Predicted Sequence Changes in a Minibinder for a Bacterial Zinc Finger/Thioredoxin Putative Domain-Containing Protein

The target is a zinc finger/thioredoxin putative domain-containing protein from Bacteria, and the sequence shown may be one domain of it. The binder is a minibinder of 94 residues.

Target sequence: MSSETVMKWIEAGKSIATDPTIKVLCPVCQKTYLQVTDISNENNPSEIERQMLCNKCGAFNALRLTR

Starting binder sequence: GPAYNYVVYSKDGNVKAKEYADLSPRQRKILERAQEIAEKYLPDIVDRYRFIFYATQALFAKSKKEREEVYKKYKKFYPEKAWLLDEIIKIIEA

Folding the sequences together gives this model.
Amino acid sequence: MSSETVMKWIEAGKSIATDPTIKVLCPVCQKTYLQVTDISNENNPSEIERQMLCNKCGAFNALRLTR
Amino acid sequence: GPAYNYVVYSKDGNVKAKEYADLSPRQRKILERAQEIAEKYLPDIVDRYRFIFYATQALFAKSKKEREEVYKKYKKFYPEKAWLLDEIIKIIEA
Repeated sequence: MSSETVMKWIEAGKSIATDPTIKVLCPVCQKTYLQVTDISNENNPSEIERQMLCNKCGAFNALRLTR
Repeated sequence: GPAYNYVVYSKDGNVKAKEYADLSPRQRKILERAQEIAEKYLPDIVDRYRFIFYATQALFAKSKKEREEVYKKYKKFYPEKAWLLDEIIKIIEA
């Protein structure tokens, strides 16, 4: 179960890294799409944290992207 | 919840995850303590999961320097909550 969930997070991360608008089901609950939010660092604006949140179960992960 | 069992990273689009297969008893106790802190001080469930994510990154950091970078990032994004993560880091480094 945790190994399968990890693989779902990796696949979600790969998709959302490429396209933040792609609809991906929450890897944990599988009941709603992940909400994607980009947060930038004012002191390092080339660094973006792309957050992936399930509003139903609260599951959360983030990607570190550099622009 | 088991959200603390995995961490996903990307740099320049290369997505990775840290393995969660076996937590040591000490690692489990630290994450349970992080969950207790989150439940006590963070009423919003989103803030709880975000805290557990950063606590997990701190626990699996490869060095003290890497763990300090995790703390600085959490503090930059969540300045009023940074002392919560510092408590977990103190336990990790004890």

Both the structures and the outcomes described here were computed; no affinity was measured.

The site on the target combined three kinds of surface. One helix contributed Val6, Trp9, Ile10, Gly13, Lys14 and Ala17. Strands contributed Ile39 and Ser40, the stretch from Glu49 to Leu53, and the stretch from Gly58 to Leu65, while Met1, Val28 and Cys57 lay in loops. Much of this surface was nonpolar, with charged groups at Lys14, Glu49 and Arg64. The starting binder could not be placed on the target with confidence, so its contacts cannot be described. Each candidate below was compared with the baseline, meaning the best design up to that point.

The first candidate was N5Q + Y6P + K73R, with two changes in a loop near the start of the binder and one in its third helix. For the binder in complex with the target, this variant was predicted to be an affinity-enhancing change, by a plain margin, and it became the baseline. In the new model, the side chain of Gln5 hydrogen-bonded to the backbone of the target's Phe60. Pro6 lay against the target's Met1, Val6 and Trp9, and its own backbone hydrogen-bonded to Asn61. Arg73 formed a salt bridge with the target's Glu49, though it also sat near the like charge of Arg64. With no reliable earlier contacts to compare, the gain cannot be divided among the three.

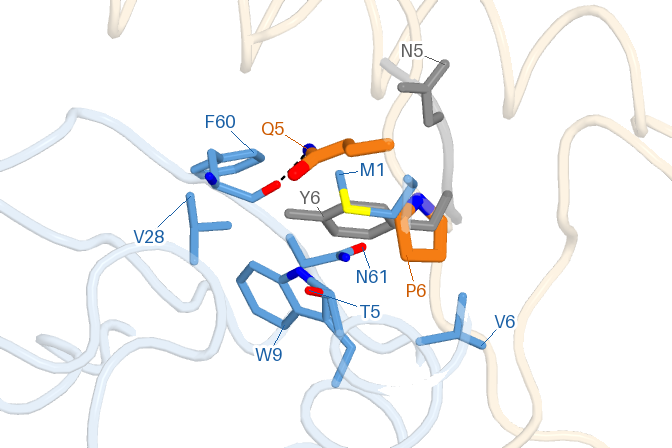
N5Q and Y6P near the target's Met1, Val6, Trp9, Phe60 and Asn61, with old side chains in gray, new ones in orange and target residues in blue. Each close-up shows one of several predicted models, with close polar atoms joined by dashes; the text counts only contacts that most of the models share.

The next candidate was K16Y + E66P, one change in the second strand and one in the third helix. A quick pass on K16Y + E66P: it seemed binding-neutral in the prediction, and the baseline stayed. Residue 16 just reached the target's Ile10, both as lysine and as tyrosine. Glu66 had made only a marginal contact with Arg64, and Pro66 made no steady one. The binder's Val15 also lost its contact with the target's Leu63. Neither changed residue had much contact to lose, which probably explains the small effect.

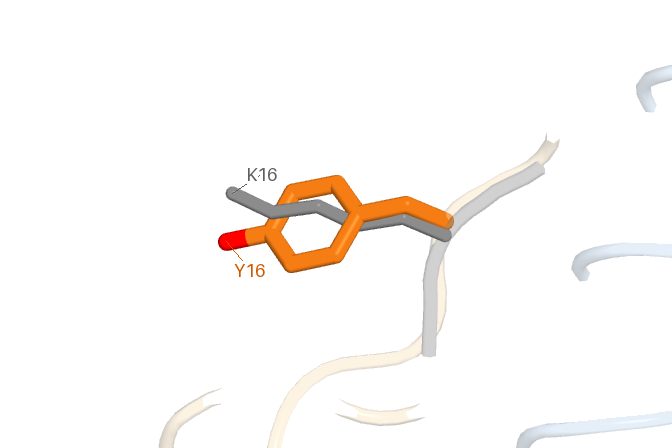
K16Y on the binder's second strand, with no target residue close enough to be drawn.

Q5L + A17G came next, in the first loop and the second strand. Per the model, this pair probably lowered affinity for the target, by a plain margin, and it was not carried forward. In the baseline, Gln5 hydrogen-bonded to the backbone of the target's Phe60, and Ala17 rested against Ile10. The variant could not be placed confidently, so its new contacts are unknown. Leucine's side chain cannot form hydrogen bonds, which may have contributed, but the two changes were not separated.

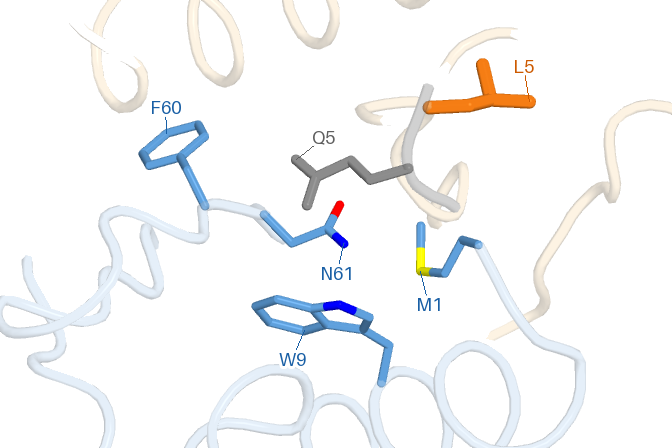
Q5L near the target's Met1, Trp9, Phe60 and Asn61.

V8L + F53H altered the first strand and the second helix. For the binder in complex with the target, this variant was predicted to be an affinity-enhancing change, again by a plain margin, and it became the new baseline. Val8 had touched the target's Trp9, Asn61 and Leu63, with its backbone hydrogen-bonded to Asn61. Leu8 kept all of this and added Ile10. His53 held the same three neighbors as Phe53 had: Phe60, Asn61 and Ala62. The binder's Tyr54 also gained contact with Phe60. Leucine's larger nonpolar side chain plausibly helped, though the pair was tested only together.

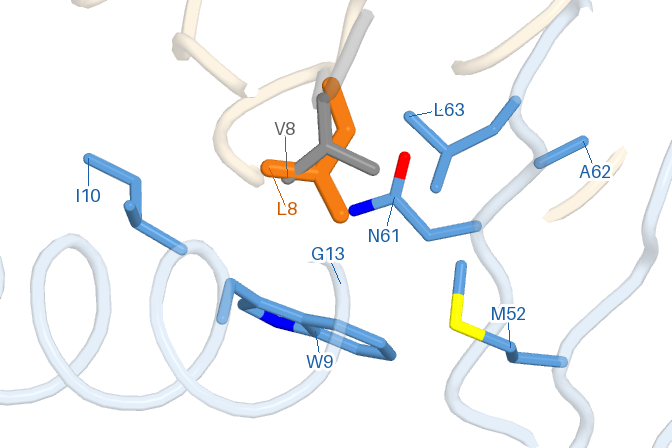
V8L near the target's Trp9, Ile10, Gly13, Met52, Asn61, Ala62 and Leu63.

The candidate L8M + Y49R + R73P touched the first strand, the second helix and the third helix. A quick pass on these three changes: together they seemed to hurt binding in the prediction, by a plain margin, and the baseline stayed. Met8 kept Trp9 and the backbone hydrogen bond to Asn61 but lost Ile10 and Leu63. Tyr49 had lain against the target's Gly58 and Ala59, whereas Arg49 kept only Gly58. Pro73 lost the salt bridge with Glu49, as an uncharged residue must. Contacts weakened at all three positions, so no single one can be blamed.

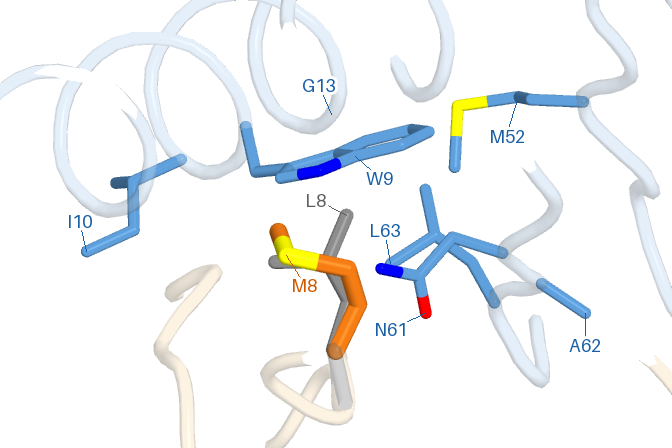
L8M near the target's Trp9, Ile10, Gly13, Met52, Asn61, Ala62 and Leu63.

Y54T was a single change in the second helix. Per the model, Y54T probably lowered affinity for the target, by a plain margin, and it was set aside. Tyr54 had hydrogen-bonded to the target's Glu49 and lain against Phe60; Thr54 made no steady contact. The binder's His53 gained a hydrogen bond to Asn61, but Val46 lost Gly58 and Arg73 lost its packing against Arg64. Threonine is smaller and has no aromatic ring, which likely left the space beside Phe60 poorly filled.

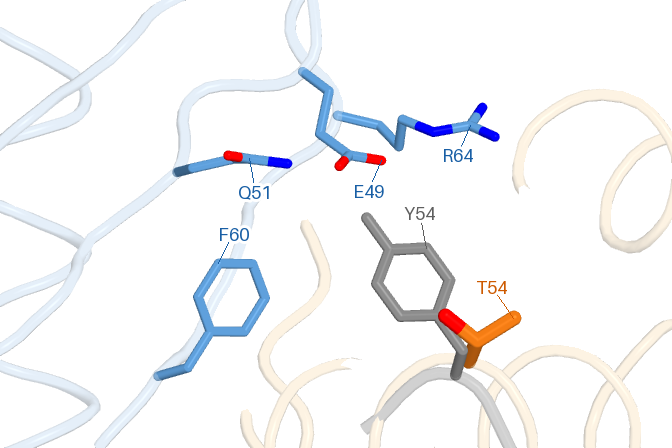
Y54T near the target's Glu49, Gln51, Phe60 and Arg64.

Q5N + Y49R combined a change in the first loop with one in the second helix. For the binder in complex with the target, the variant was predicted to be an affinity-reducing change, by a plain margin, and the baseline stayed. Asn5 preserved the side-chain hydrogen bond to the backbone of Phe60 and also lay against Met1 and Trp9. Arg49, in contrast, made only slight contact with Gly58, and the binder's His53 lost Ala62. The contacts point toward position 49 as the weaker spot, but the pairing leaves that unproven.

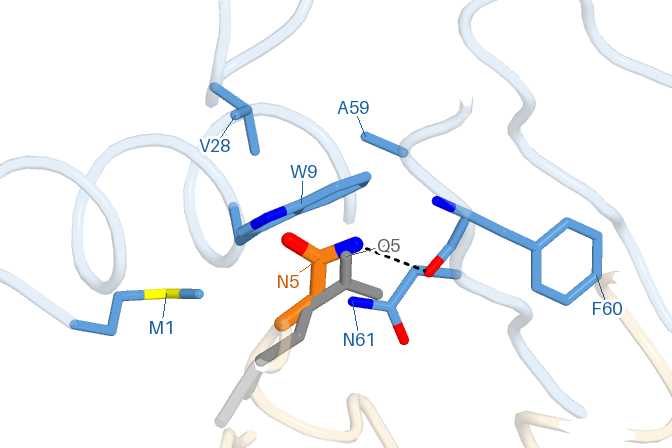
Q5N near the target's Met1, Trp9, Val28, Ala59, Phe60 and Asn61.

Y49L changed that helix position alone. A quick pass on Y49L: it seemed to hurt binding in the prediction, by a plain margin, and it was not adopted. Tyr49 had covered both Gly58 and Ala59 of the target, while Leu49 reached only Gly58. Leucine is nonpolar but lacks tyrosine's aromatic ring, so the loss was probably one of contact surface rather than of nonpolar character.

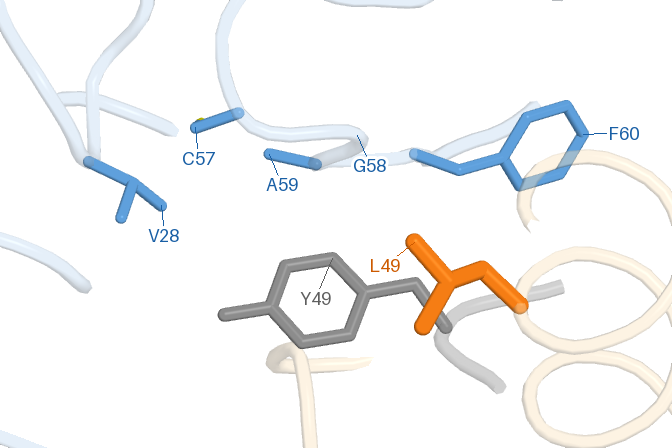
Y49L near the target's Val28, Cys57, Gly58, Ala59 and Phe60.

V15Q + Y49S paired a change in the second strand with one in the second helix. Per the model, it probably lowered affinity for the target, and by a large margin; the baseline stayed. Val15 had rested against the target's Gly13, Lys14 and Leu63, and Tyr49 against Gly58 and Ala59. The variant had no reliable placement, so its contacts cannot be read. Both changes put a polar side chain where a largely nonpolar contact had been, a likely disadvantage, but their shares are unknown.

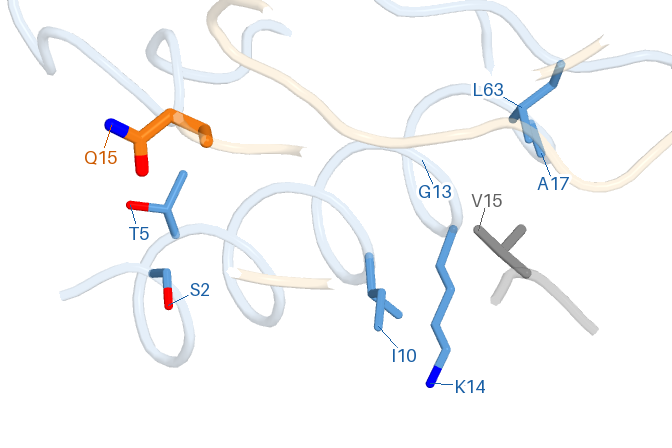
V15Q near the target's Ser2, Thr5, Ile10, Gly13, Lys14, Ala17 and Leu63, with the variant laid onto the earlier design's pose.

R73E reversed the charge at one position in the third helix. For the binder in complex with the target, it was predicted to be a strongly affinity-reducing change, and it was dropped. Arg73 had formed a salt bridge with the target's Glu49 and packed against Arg64 despite the like charge there. The variant could not be placed confidently. A glutamate at this position would be expected to repel Glu49 rather than pair with it.

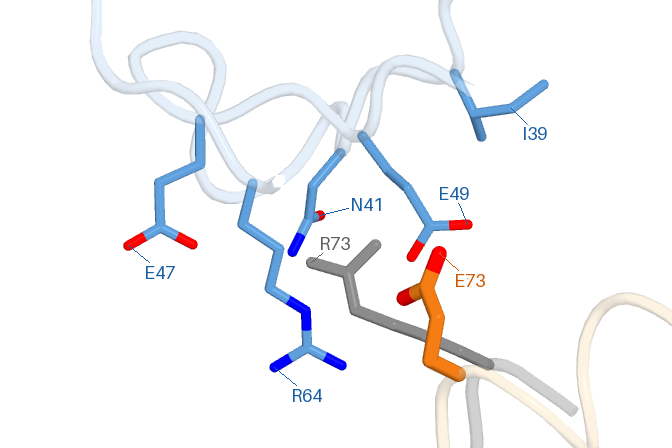
R73E near the target's Ile39, Asn41, Glu47, Glu49 and Arg64.

L8K + V15D placed charged residues on the first and second strands. A quick pass on the pair: it seemed to hurt binding badly in the prediction, and the baseline stayed. Leu8 had lain among Trp9, Ile10, Asn61 and Leu63 of the target, and Val15 against Gly13, Lys14 and Leu63. No trustworthy pose was available for the variant. Burying charge against nonpolar neighbors is generally costly, which probably applied here, though the two changes were not tested apart.

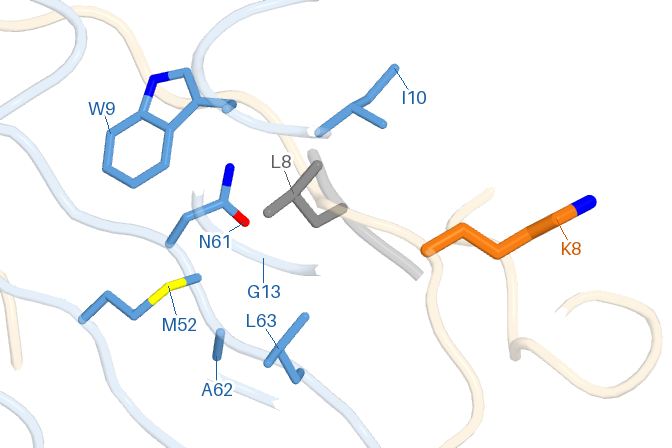
L8K near the target's Trp9, Ile10, Gly13, Met52, Asn61, Ala62 and Leu63.

Y4T was a single change in the loop at the start of the binder. Per the model, Y4T probably boosted affinity for the target, by a large margin, and it became the baseline. Tyr4 had made no steady contact, and Thr4 only grazed the target's Met1. Elsewhere, Gln5 exchanged its hydrogen bond to the backbone of Phe60 for one to Trp9, the binder's Lys76 came to rest against Ile39, and His53 lost Ala62. These modest shifts do not explain so large a gain.

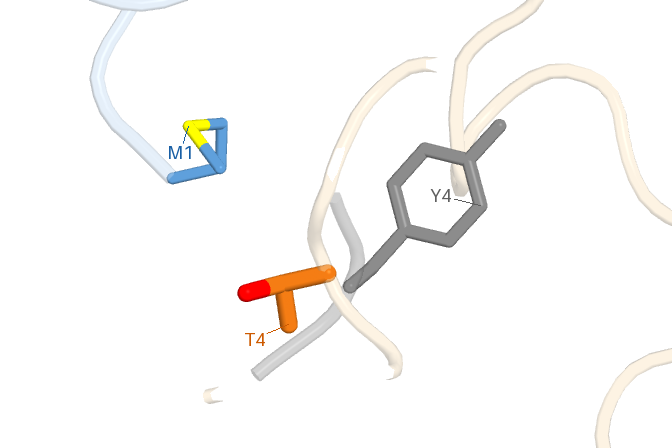
Y4T near the target's Met1.

Y20E + Q57E introduced two acidic residues, one in a loop and one in the second helix. For the binder in complex with the target, the variant was predicted to be an affinity-neutral change, and the baseline stayed. Residue 20 made no steady contact before or after. Gln57 had only brushed the target's Glu49; Glu57 sat near that like charge but formed a salt bridge with Arg64. The unfavorable and favorable charge pairings may have roughly cancelled.

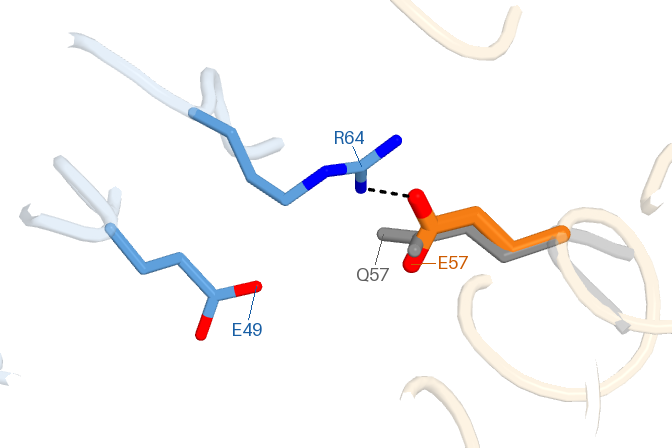
Q57E near the target's Glu49 and Arg64.

V15I + E19P + I91L changed the second strand, a loop and the fourth helix. A quick pass on the three: they seemed to hurt binding severely in the prediction, and they were not kept. Ile15 held the same neighbors as Val15, and residue 91 made no steady contact in either form. Glu19 had lain against the target's Val6, which Pro19 scarcely reached. The binder's Tyr78 gained a hydrogen bond to Gln51, while Gln5 lost Met1, Tyr54 lost Phe60 and Lys76 lost Ile39. The contacts do not show which change was responsible.

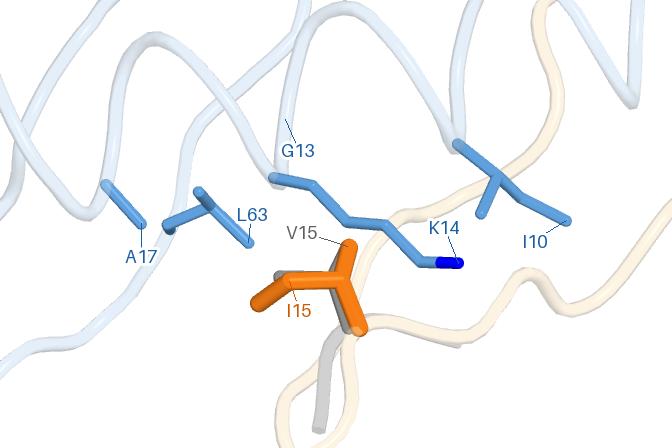
V15I near the target's Ile10, Gly13, Lys14, Ala17 and Leu63.

L8A + E19Y + F77S altered the first strand, a loop and the third helix. Per the model, this candidate probably lowered affinity for the target, by a large margin, and the baseline stayed. Ala8 kept the backbone hydrogen bond and packing to Asn61 but lost Trp9, Ile10 and Leu63. Tyr19 still met Val6. Phe77 had lain against the target's Ile39 and Gln51, and Ser77 made no steady contact. Two large nonpolar side chains had become small ones, a likely source of the loss, though their shares cannot be separated.

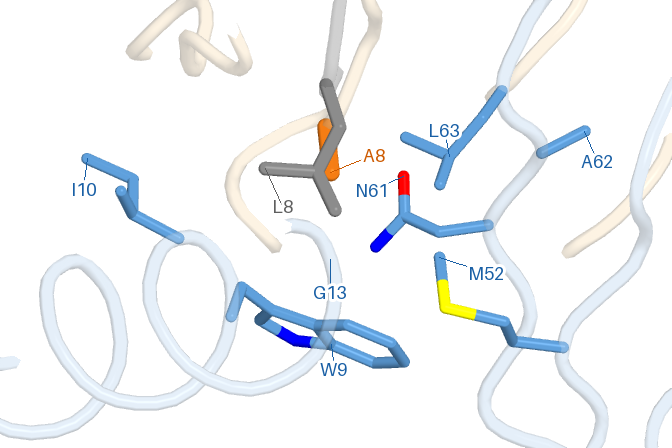
L8A near the target's Trp9, Ile10, Gly13, Met52, Asn61, Ala62 and Leu63.

A17L + E19D + Y49L spanned the second strand, a loop and the second helix. For the binder in complex with the target, it was predicted to be a strongly affinity-reducing change, and it was not carried forward. The baseline contacts at stake were Ala17 with Ile10, Glu19 with Val6, and Tyr49 with Gly58 and Ala59. The variant could not be placed reliably. Y49L alone had already been predicted to weaken binding, so it probably contributed, but the rest of the loss cannot be assigned.

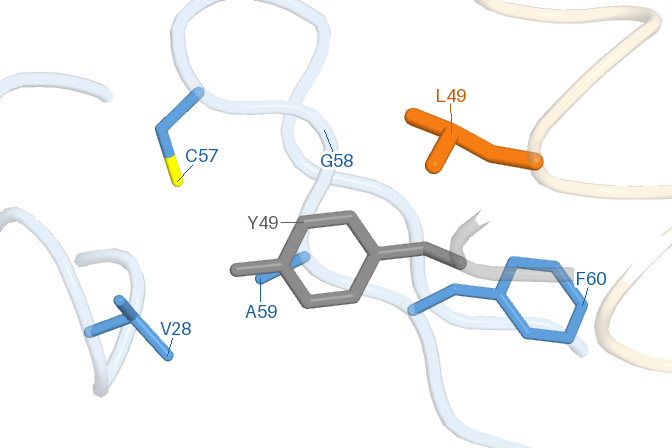
Y49L, within A17L + E19D + Y49L, near the target's Val28, Cys57, Gly58, Ala59 and Phe60.

Y9R was a single change in the first strand. A quick pass on Y9R: it seemed to hurt binding badly in the prediction, and the baseline stayed. Tyr9 had only grazed the target's Leu63, and Arg9 made no steady contact. The whole pose shifted, however: Tyr54 lost its packing against Glu49, Arg73 lost Arg64 and Lys76 lost Ile39. The direct contacts at position 9 are too slight to explain the size of the effect.

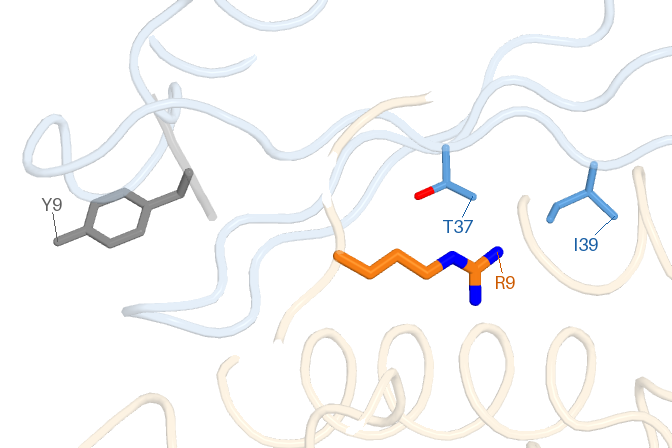
Y9R near the target's Thr37 and Ile39, with the old binder laid onto the new pose.

The best design overall was therefore the Y4T candidate, which carried Y4T, N5Q, Y6P, V8L, F53H and K73R relative to the start. It was predicted to bind far better than the starting binder, and its modelled interface was a confident one.

Best binder sequence: GPATQPVLYSKDGNVKAKEYADLSPRQRKILERAQEIAEKYLPDIVDRYRFIHYATQALFAKSKKEREEVYKRYKKFYPEKAWLLDEIIKIIEA

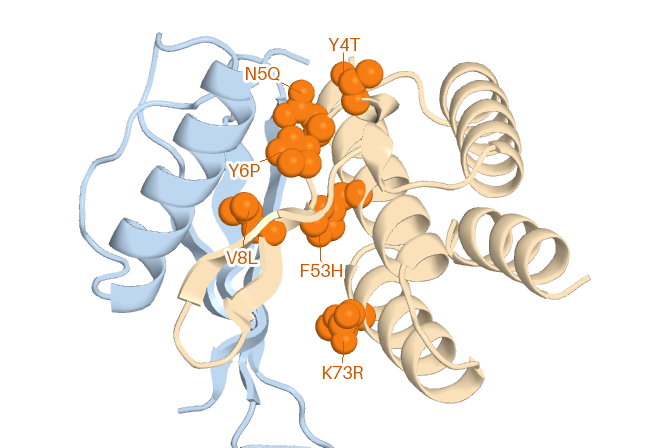
The whole final complex, with the target in pale blue, the binder in pale orange and the side chains that differ from the start as orange spheres.

The predictions favor a binder that covers this target's nonpolar surface closely and places charge only where it finds a partner. The clearest evidence comes from changes made alone. Position 49 favored tyrosine over leucine against Gly58 and Ala59, and position 54 favored tyrosine over threonine beside Glu49 and Phe60. Position 73 called for a positive charge facing Glu49, and an acidic residue there is best avoided. Position 4 favored threonine over tyrosine, and position 9 tyrosine over arginine, for reasons the contacts leave open.

Other lessons are less certain because changes came together. Leucine at position 8 suited the pocket around Trp9, Ile10 and Leu63; methionine, alanine and lysine there all appeared in weaker candidates. Valine at 15, alanine at 17, glutamate at 19 and phenylalanine at 77 are likewise safest kept, as is glutamine at 5. Positions 16, 20, 57 and 66 looked tolerant of the changes tried, and so offer freedom for other design needs.